Antibody Fv designs against holo-[acyl-carrier-protein] synthase

The starting design is an antibody Fv with no reliably predicted placement on its target, holo-[acyl-carrier-protein] synthase from Planctomycetota. Nothing here has been made or measured; structures and binding effects alike are computed.

Target: MQVIGHGIDLVDVERIEDMLERHGTRFIERCFTVREQMYCESSPGSRSQRYAARFAAKEAVFKALGTGLVEGMAFSQIEVVREPDGRPWIQLQGRVSEVASNLGITQWQVSLSHIATHATASAIAQGAPPA

Starting design: VH: EVQLVESGGGLVQPGGSLRLSCAASGFTYNDYATHWVRQAPGKGLEWVAKIRLDSGNTYYADSVKGRFTISADTSKNTAYLQMNSLRAEDTAVYYCSREFYVYIIALLYYWGQGTLVTVSS VL: DIQMTQSPSSLSASVGDRVTITCRASQDIDDDLAWYQQKPGKAPKLLIYSASTLQSGVPSRFSGSRSGTDFTLTISSLQPEDFATYYCQQEDASNLWTFGQGTKVEIK

In silico complex, binder last:
């Protein structure tokens, strides 16, 4: 099991608040899954930070893939899922899942953190690169 | 491969009804919207309606509100356009299209071949 | 309501000409504008999104630009396969879509 890629991203929470204000439900619906929306909306006091952390995680995943944004890829195809104990993990769908599979990626390690002003995420892709 | 195939077009009298179908294949997820876009003979493109497949939310152009209903059956990968109270100005080739996103920007990359609806006496 | 005013409605040009088509939005739409090409009897084809980003497989002679609410599609050296009708398109905050009325590019 090798590290195939590693991405990190830092997101200004104010940027996320601006996107929420400017684009409203389009931003939420197109960048986040329904399950992610439910989690972020469940805590009004940390809503923006929770969205920012998930946005950072999706950016970190794209950086770990190293291919840039490929046709058919969308942020909603990367889902940050929480275990009951709060531990995050990554579930991929659609075109993003296909790209990851073509790179030999079989699992992800992810970590998210935030403060009132910033959120950050790290994503490590693991697997066996193609011959 | 991704494919969209429209069906259900034909000749219908004013005031009549018609149901169009858009069968999709090669799509494995239902988090994208399906659109209907029409083009009257010799005229430009006119957006008609869309349905977001994960939520069921629907959106309509003012010209068709109250007369047309977009729906989807995700188990069949098929979207529908129920057209009621048809008028001569509804005569057009009807395309279905399926969007994908770059961030918040929706794009109509995938298009069907179109199906002709003619509304005349 | 956001209105898209596309000009000209038609133009005649020769192979090799530089062609410019303009679309003006009635209010600020940021860079949320796409360009489509349509040939007779065919479905539209996406050319450019986000005002200036070429879709995969689109020849580099196509380019898009934005100046405020004015958007421009340019074909630097017109080819025989470029004779078609071109449409701009935007989506508003209410999830409603609008196409421009189209620009027909014809052989001179």
């Amino acid at each position: 099991m090798q590290v195939i890629g590693h991405g990190i991203d830092l997101v200004d929470v104010e940027r996320i608040e601006d996107m929420l204000e400017r684009h409203g439900t389009r931003f939420i619906e197109r960048c986040f899954t329904v399950r992610e929306q439910m989690y972020c909306e469940s805590s009004p006091g940390s809503r923006s930070q929770r969205y920012a952390a998930r946005f950072a995680a999706k950016e970190a995943v794209f950086k770990a893939l190293g291919t840039g944004l490929v046709e058919g890829m969308a942020f909603s195809q990367i889902e940050v899922v929480r275990e009951p104990d709060g531990r995050p993990w990554i579930q991929l769908q659609g075109r993003v899942s296909e790209v990851a599979s073509n790179l030999g990626i079989t699992q992800w390690q992810v970590s998210l953190s935030h403060i009132a002003t910033h959120a950050t995420a790290s994503a490590i892709a693991q697997g066996a690169p193609p011959a | 491969e991704v494919q969209l195939v429209e069906s259900g077009g034909g000749l219908v009298q004013p005031g009549g009804s018609l149901r169009l179908s858009c069968a999709a294949s090669g799509f494995t997820y239902n988090d994208y919207a399906t659109h209907w876009v029409r083009q009257a003979p010799g005229k430009g493109l006119e957006w008609v309606a869309k349905i977001r497949l994960d939520s069921g939310n629907t959106y309509y152009a003012d010209s068709v509100k109250g007369r047309f209903t977009i729906s989807a059956d995700t188990s069949k990968n098929t979207a529908y356009l129920q057209m009621n109270s048809l008028r001569a100005e509804d005569t057009a080739v009807y395309y279905c299209s399926r969007e994908f996103y770059v961030y918040i920007i929706a794009l109509l990359y995938y298009w069907g071949q179109g199906t002709l609806v003619t509304v005349s006496s | 309501d956001i209105q898209m005013t596309q000009s000209p409605s038609s133009l005649s040009a020769s192979v090799g000409d530089r062609v410019t088509i303009t679309c003006r939005a009635s209010q600020d739409i940021d860079d949320d504008l796409a360009w489509y090409q349509q040939k007779p009897g065919k479905a539209p084809k996406l050319l450019i999104y986000s005002a200036s980003t070429l879709q995969s497989g689109v020849p580099s002679r196509f380019s898009g630009s934005r100046s405020g609410t004015d958007f421009t599609l340019t074909i630097s050296s017109l080819q025989p396969e470029d004779f078609a009708t071109y449409y701009c398109q935007q989506e508003d905050a209410s999830n409603l879509w609008t196409f421009g009325q189209g620009t027909k590019v014809e052989i001179k």

Numbering is sequential along each chain. Binder residues are marked heavy or light, and unmarked residues are the target's. Each trial modifies the parent, the best design so far.

Trial 1. Here's the deal with heavy F100Y/Y101H plus light D32H: it is predicted to bind the target worse. Neither parent nor variant settles into a dependable pose, so contacts cannot explain the drop.

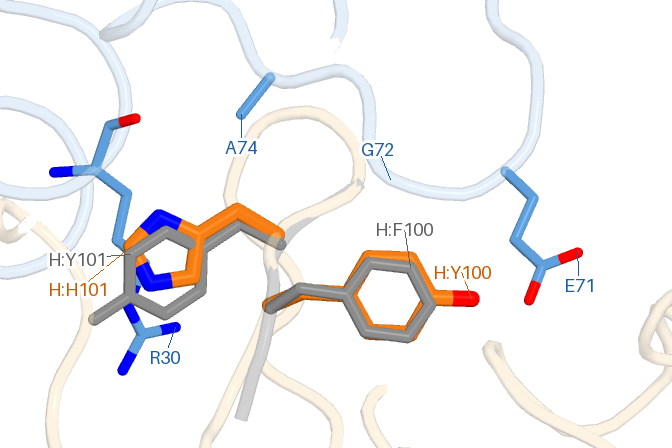
Heavy F100Y/Y101H near R30, E71, G72 and A74, with old side chains gray, new ones orange and target residues blue. These views use one predicted model apiece and draw its polar contacts as dashes; only those that persist from model to model count as bonds in the text.

Trial 2. Predicted affinity following light I29W turns out much higher. The Fv now has a defined pose, in which the backbone of light W29, in CDR-L1, hydrogen-bonds to R22. That bond needs no indole, so tryptophan may act by shaping the loop. This becomes the parent.

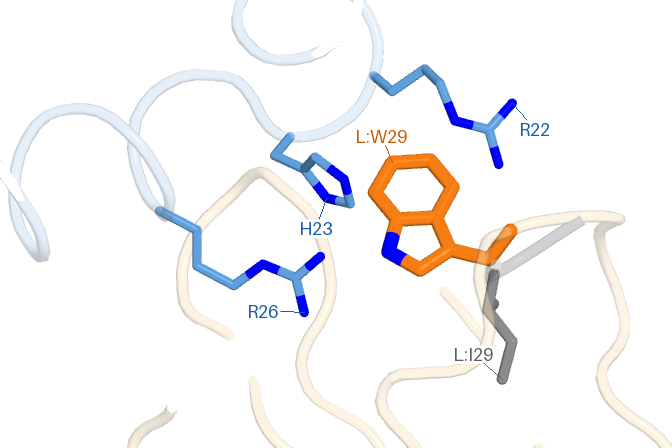
Light I29W near R22, H23 and R26, with the old binder laid onto the new pose.

Trial 3. Annotation on light N95K: probably a far worse binder, as modelled. The CDR-L3 asparagine hydrogen-bonds to T25; with lysine, the whole placement becomes uncertain. A longer, positive side chain may be unwelcome so near R26. The parent stays.

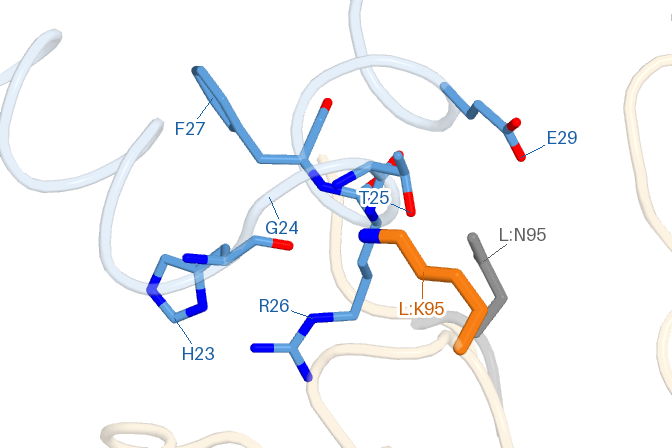
Light N95K laid onto the parent's pose, near T25, R26 and E29.

Trial 4. The heavy Y103G/I104L plus light A93R variant is predicted to bind better. In CDR-H3, heavy G103 gives up the tyrosine's contacts with E59, L69 and F75 but keeps its backbone bond to M73. Heavy L104, like isoleucine, rests against C31 and F75. Light R93 loses alanine's backbone bonds to T25 and R26 but reaches the E21 backbone. No single change can take the credit, and all three carry forward.

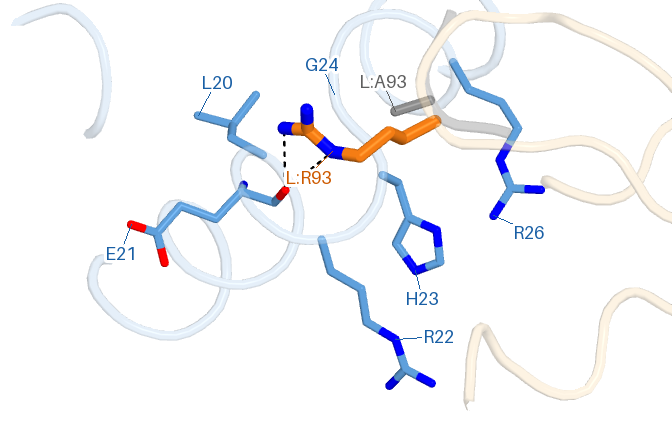
Light A93R near E21, R22, H23 and R26.

Trial 5. Computed affinity following heavy F100T/V102I comes out higher. Heavy F100 lies against E71 and G72; threonine stays against E71 and adds a hydrogen bond, plausibly a better match for a carboxylate. Heavy I102 only grazes L69, E71 and M73, where valine packed against E71. Light R93 also gains backbone bonds to T25 and R26. Both changes are kept.

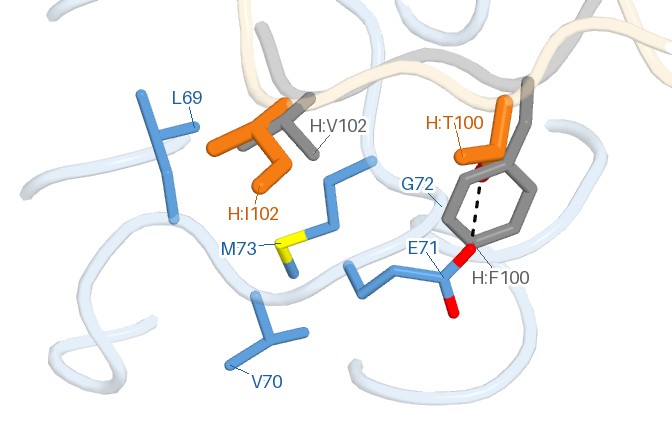
Heavy F100T/V102I near L69, E71, G72 and M73.

Trial 6. Annotation on heavy T34M: probably neutral for predicted binding. Neither side chain at this CDR-H1 position makes lasting contact with the target, and the parent keeps threonine.

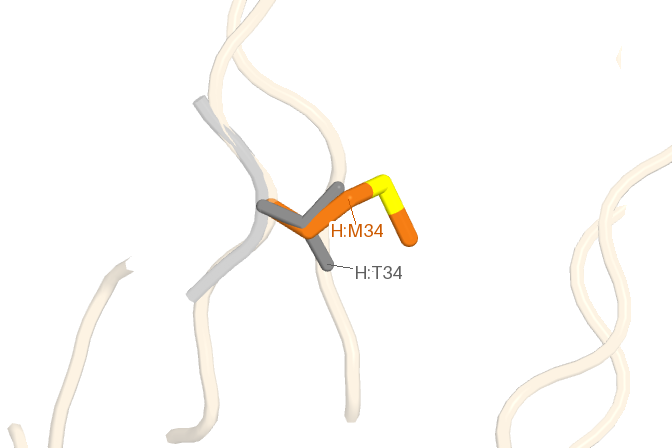
Heavy T34M, with no target residue close enough to draw.

Trial 7. The heavy I102E/Y110M plus light D32G variant is expected to bind far worse. No reliable pose remains. Both heavy positions had only glancing contacts, but light D32 formed salt bridges with R26 and R30, which glycine cannot. That loss is a likely cause, though a new acid near E71 could also hurt.

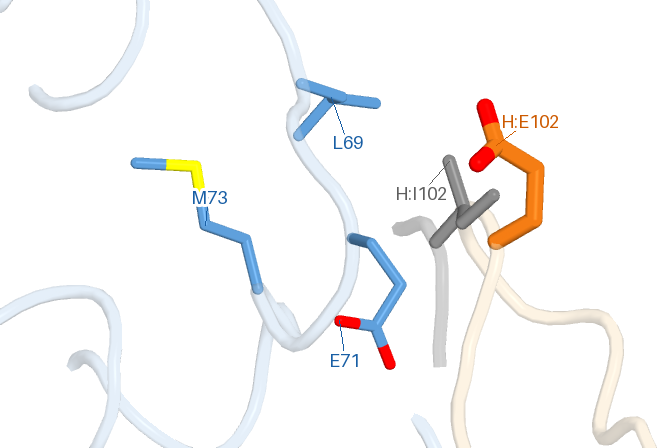
Heavy I102E laid onto the parent's pose, near L69, E71 and M73.

Trial 8. Modelled affinity following heavy N57H/Y101E/I105L turns out much lower. In the parent, heavy N57 hydrogen-bonds to E29, heavy Y101 pairs backbones with G72 and leans on A74, and heavy I105 brushes R30. The variant cannot be placed with confidence, so the responsible change is unclear.

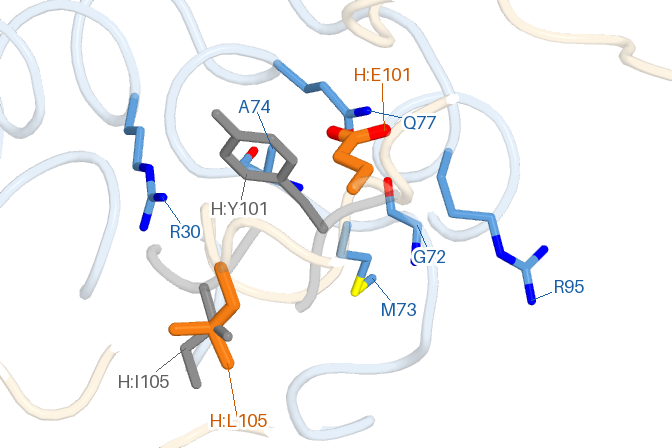
Heavy Y101E/I105L laid onto the parent's pose, near R30, G72 and A74.

Trial 9. Annotation on heavy Y29K: probably a worse binder, by prediction. The CDR-H1 tyrosine lies against G94 and E98, while lysine holds no steady contact. Lost packing need not be the reason, since a positive charge near R95 may itself be unfavorable.

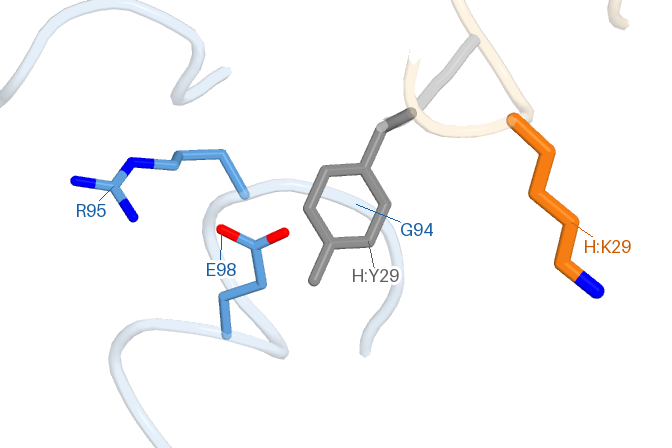
Heavy Y29K near G94, R95 and E98.

Trial 10. Here's the deal with heavy Y29W/Y32N plus light D32S: it is predicted to bind far worse. Heavy W29 keeps the tyrosine's packing and adds R95, while heavy N32 loses a faint touch on Q77. Light S32 offers a hydrogen bond to R26 in place of salt bridges to R26 and R30, and heavy K50 now sits near the like-charged R30. Poorer charge pairing is the likely explanation.

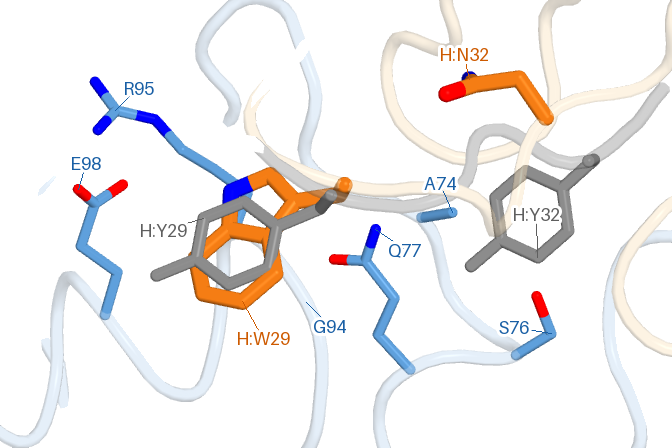
Heavy Y29W/Y32N near Q77, G94, R95 and E98.

Trial 11. Predicted affinity following heavy Y109N plus light N95G is essentially unchanged. Heavy N109 hydrogen-bonds to E71, where tyrosine had no steady partner, and light G95 drops marginal contacts with T25, R26 and E29. The effects may cancel, or both may be small. The parent stays.

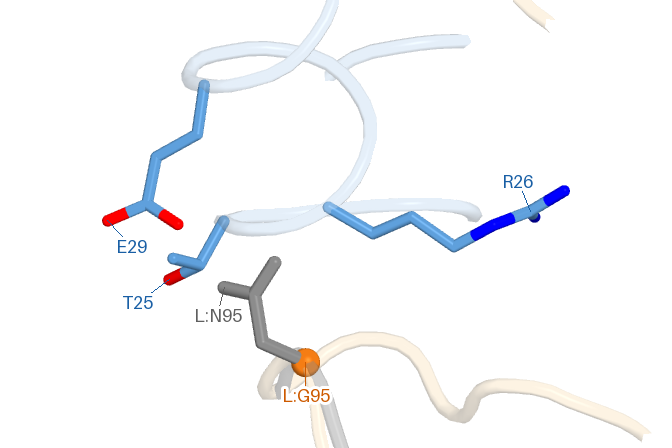
Light N95G near T25, R26 and E29.

Trial 12. Annotation on heavy Y29W/Y101L/Y110F: probably a much worse binder, as computed. Heavy W29 again adds R95, heavy L101 preserves the contacts with G72 and A74, and heavy F110, lacking the hydroxyl, loses a slight contact with E71. These modest differences do not explain so large a drop.

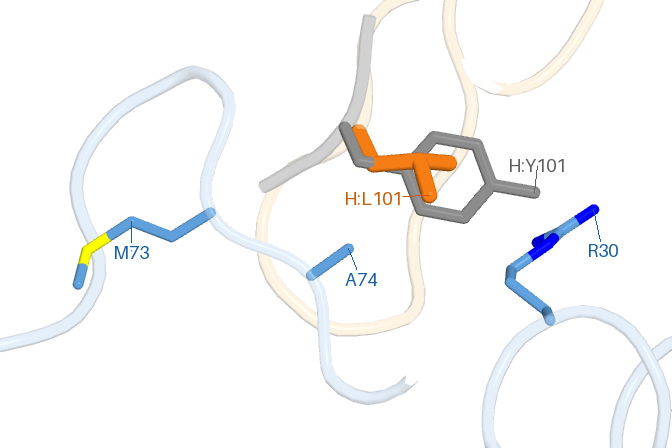
Heavy Y101L near R30, M73 and A74.

Trial 13. The heavy I102Y/Y110T variant is expected to bind worse. Where isoleucine skimmed the surface, heavy Y102 hydrogen-bonds to E59 and presses against F62, L69 and F75; heavy T110 still just grazes E71. But the pose shifts, and heavy R52 and heavy N57 in CDR-H2 lose bonds to E29. Accommodating the ring may cost more there than it gains locally.

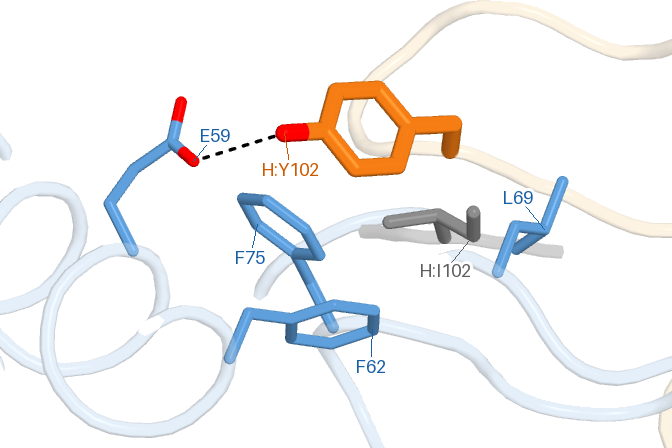
Heavy I102Y near E59, F62, L69 and F75, with the old binder laid onto the new pose.

Trial 14. Computed affinity following heavy Y32H plus light D92K/R93Y turns out far lower. Light Y93 rests on R22 and H23 but lacks arginine's bonds to the backbone of E21, R22, T25 and R26, and light D30 lets go of H23. Light K92 replaces an acid with a base beside R26, and heavy H32 loses a faint Q77 contact. Both the lost bonds and the charge reversal plausibly contribute.

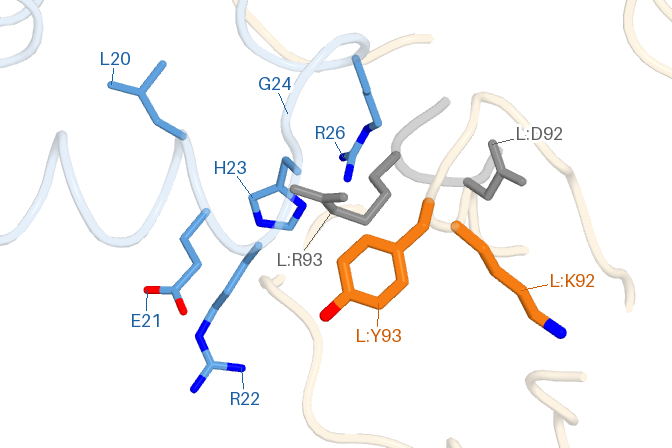
Light D92K/R93Y near E21, R22, H23 and R26.

Trial 15. Annotation on heavy Y29F/Y101Q/Y109N: probably a better binder, as modelled. Heavy Q101 keeps the G72 and A74 contacts, and its flexible, amide-tipped side chain adds packing against R30 and a hydrogen bond to that residue's backbone. Heavy N109 again bonds to E71, now joined by a salt bridge from heavy R98. Heavy F29 loses contact with G94 and E98, and light D30 loses its hydrogen bond to H23. The polar gains seem to outweigh these losses, and all three changes carry forward.

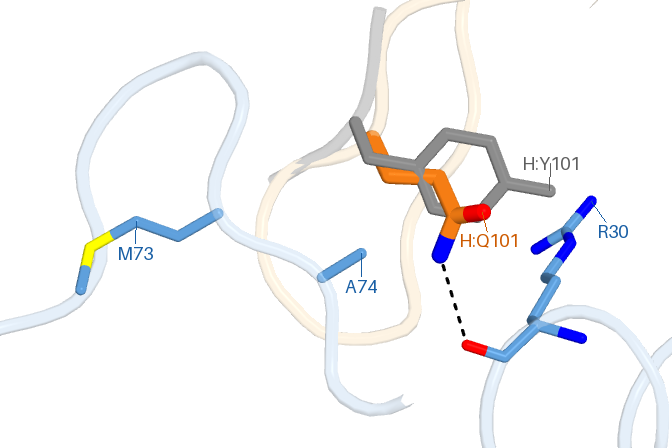
Heavy Y101Q near R30, M73 and A74.

Trial 16. The heavy I105V variant is predicted to bind about the same. Either side chain only brushes R30, and the loss of heavy A106's packing there appears to cost little. Isoleucine stays.

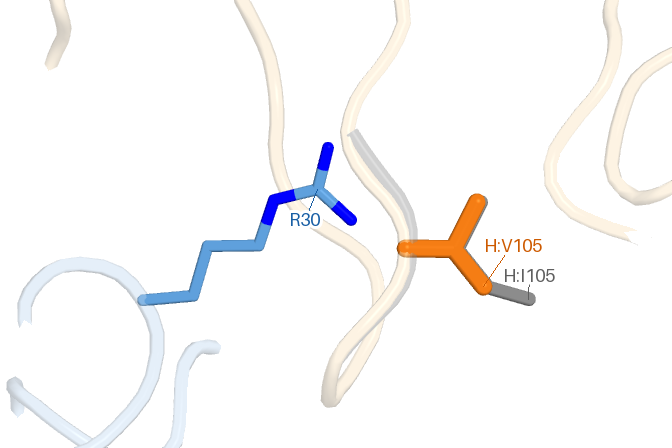
Heavy I105V near R30.

Trial 17. Predicted affinity following heavy D31G/R52K plus light R93K turns out lower. Heavy K52 still touches E29 but loses the salt bridge and hydrogen bond. Light K93 keeps backbone pairing with T25 and R26 but no longer bonds to E21 and R22. Heavy G31 drops weak contacts with G94 and R95, and packing elsewhere on E29 and R30 thins. Lysine preserves charge, so arginine's broader set of hydrogen-bond donors may be what matters.

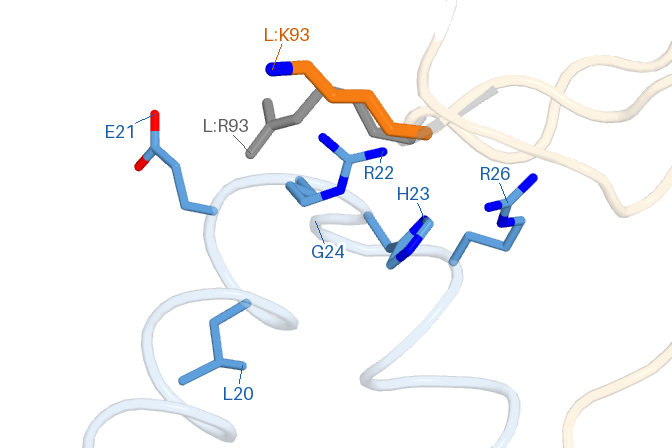
Light R93K near E21, R22, H23 and R26.

The best design overall comes from trial 15 and carries heavy Y29F/F100T/Y101Q/V102I/Y103G/I104L/Y109N and light I29W/A93R. Its interface is confidently modelled, and it is predicted to bind far better than the start.

Final design: VH: EVQLVESGGGLVQPGGSLRLSCAASGFTFNDYATHWVRQAPGKGLEWVAKIRLDSGNTYYADSVKGRFTISADTSKNTAYLQMNSLRAEDTAVYYCSRETQIGLIALLNYWGQGTLVTVSS VL: DIQMTQSPSSLSASVGDRVTITCRASQDWDDDLAWYQQKPGKAPKLLIYSASTLQSGVPSRFSGSRSGTDFTLTISSLQPEDFATYYCQQEDRSNLWTFGQGTKVEIK

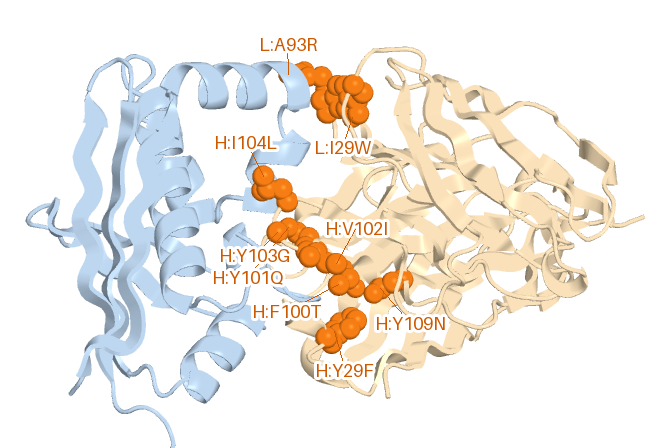
The final complex, target pale blue and binder pale orange, with side chains that differ from the start as orange spheres.

On the light chain, the predictions favor acids facing the target's R26 and R30, supplied by light D30, light D32 and light E91. They also favor arginine at light 93, bonding to the target backbone around E21 to R26, and tryptophan at light 29 beside R22, the only change to give a predicted gain on its own.

On the heavy chain, they favor hydrogen-bond donors around the target's acids: heavy R52, heavy N57 and heavy Y59 at E29, and heavy R98, heavy N109 and heavy Y110 at E71, with heavy T100 packed alongside. Heavy Q101 and heavy G103 pair with the backbone of G72 and M73, while hydrophobic heavy L104 sits among F27, C31, F55 and F75.

The predictions disfavor lysine at light 95 or heavy 29. With less certainty, because these changes came in groups, they also disfavor removing the acid at light 32, replacing the arginines at heavy 52 and light 93, and placing an acid or a bulky ring at heavy 102.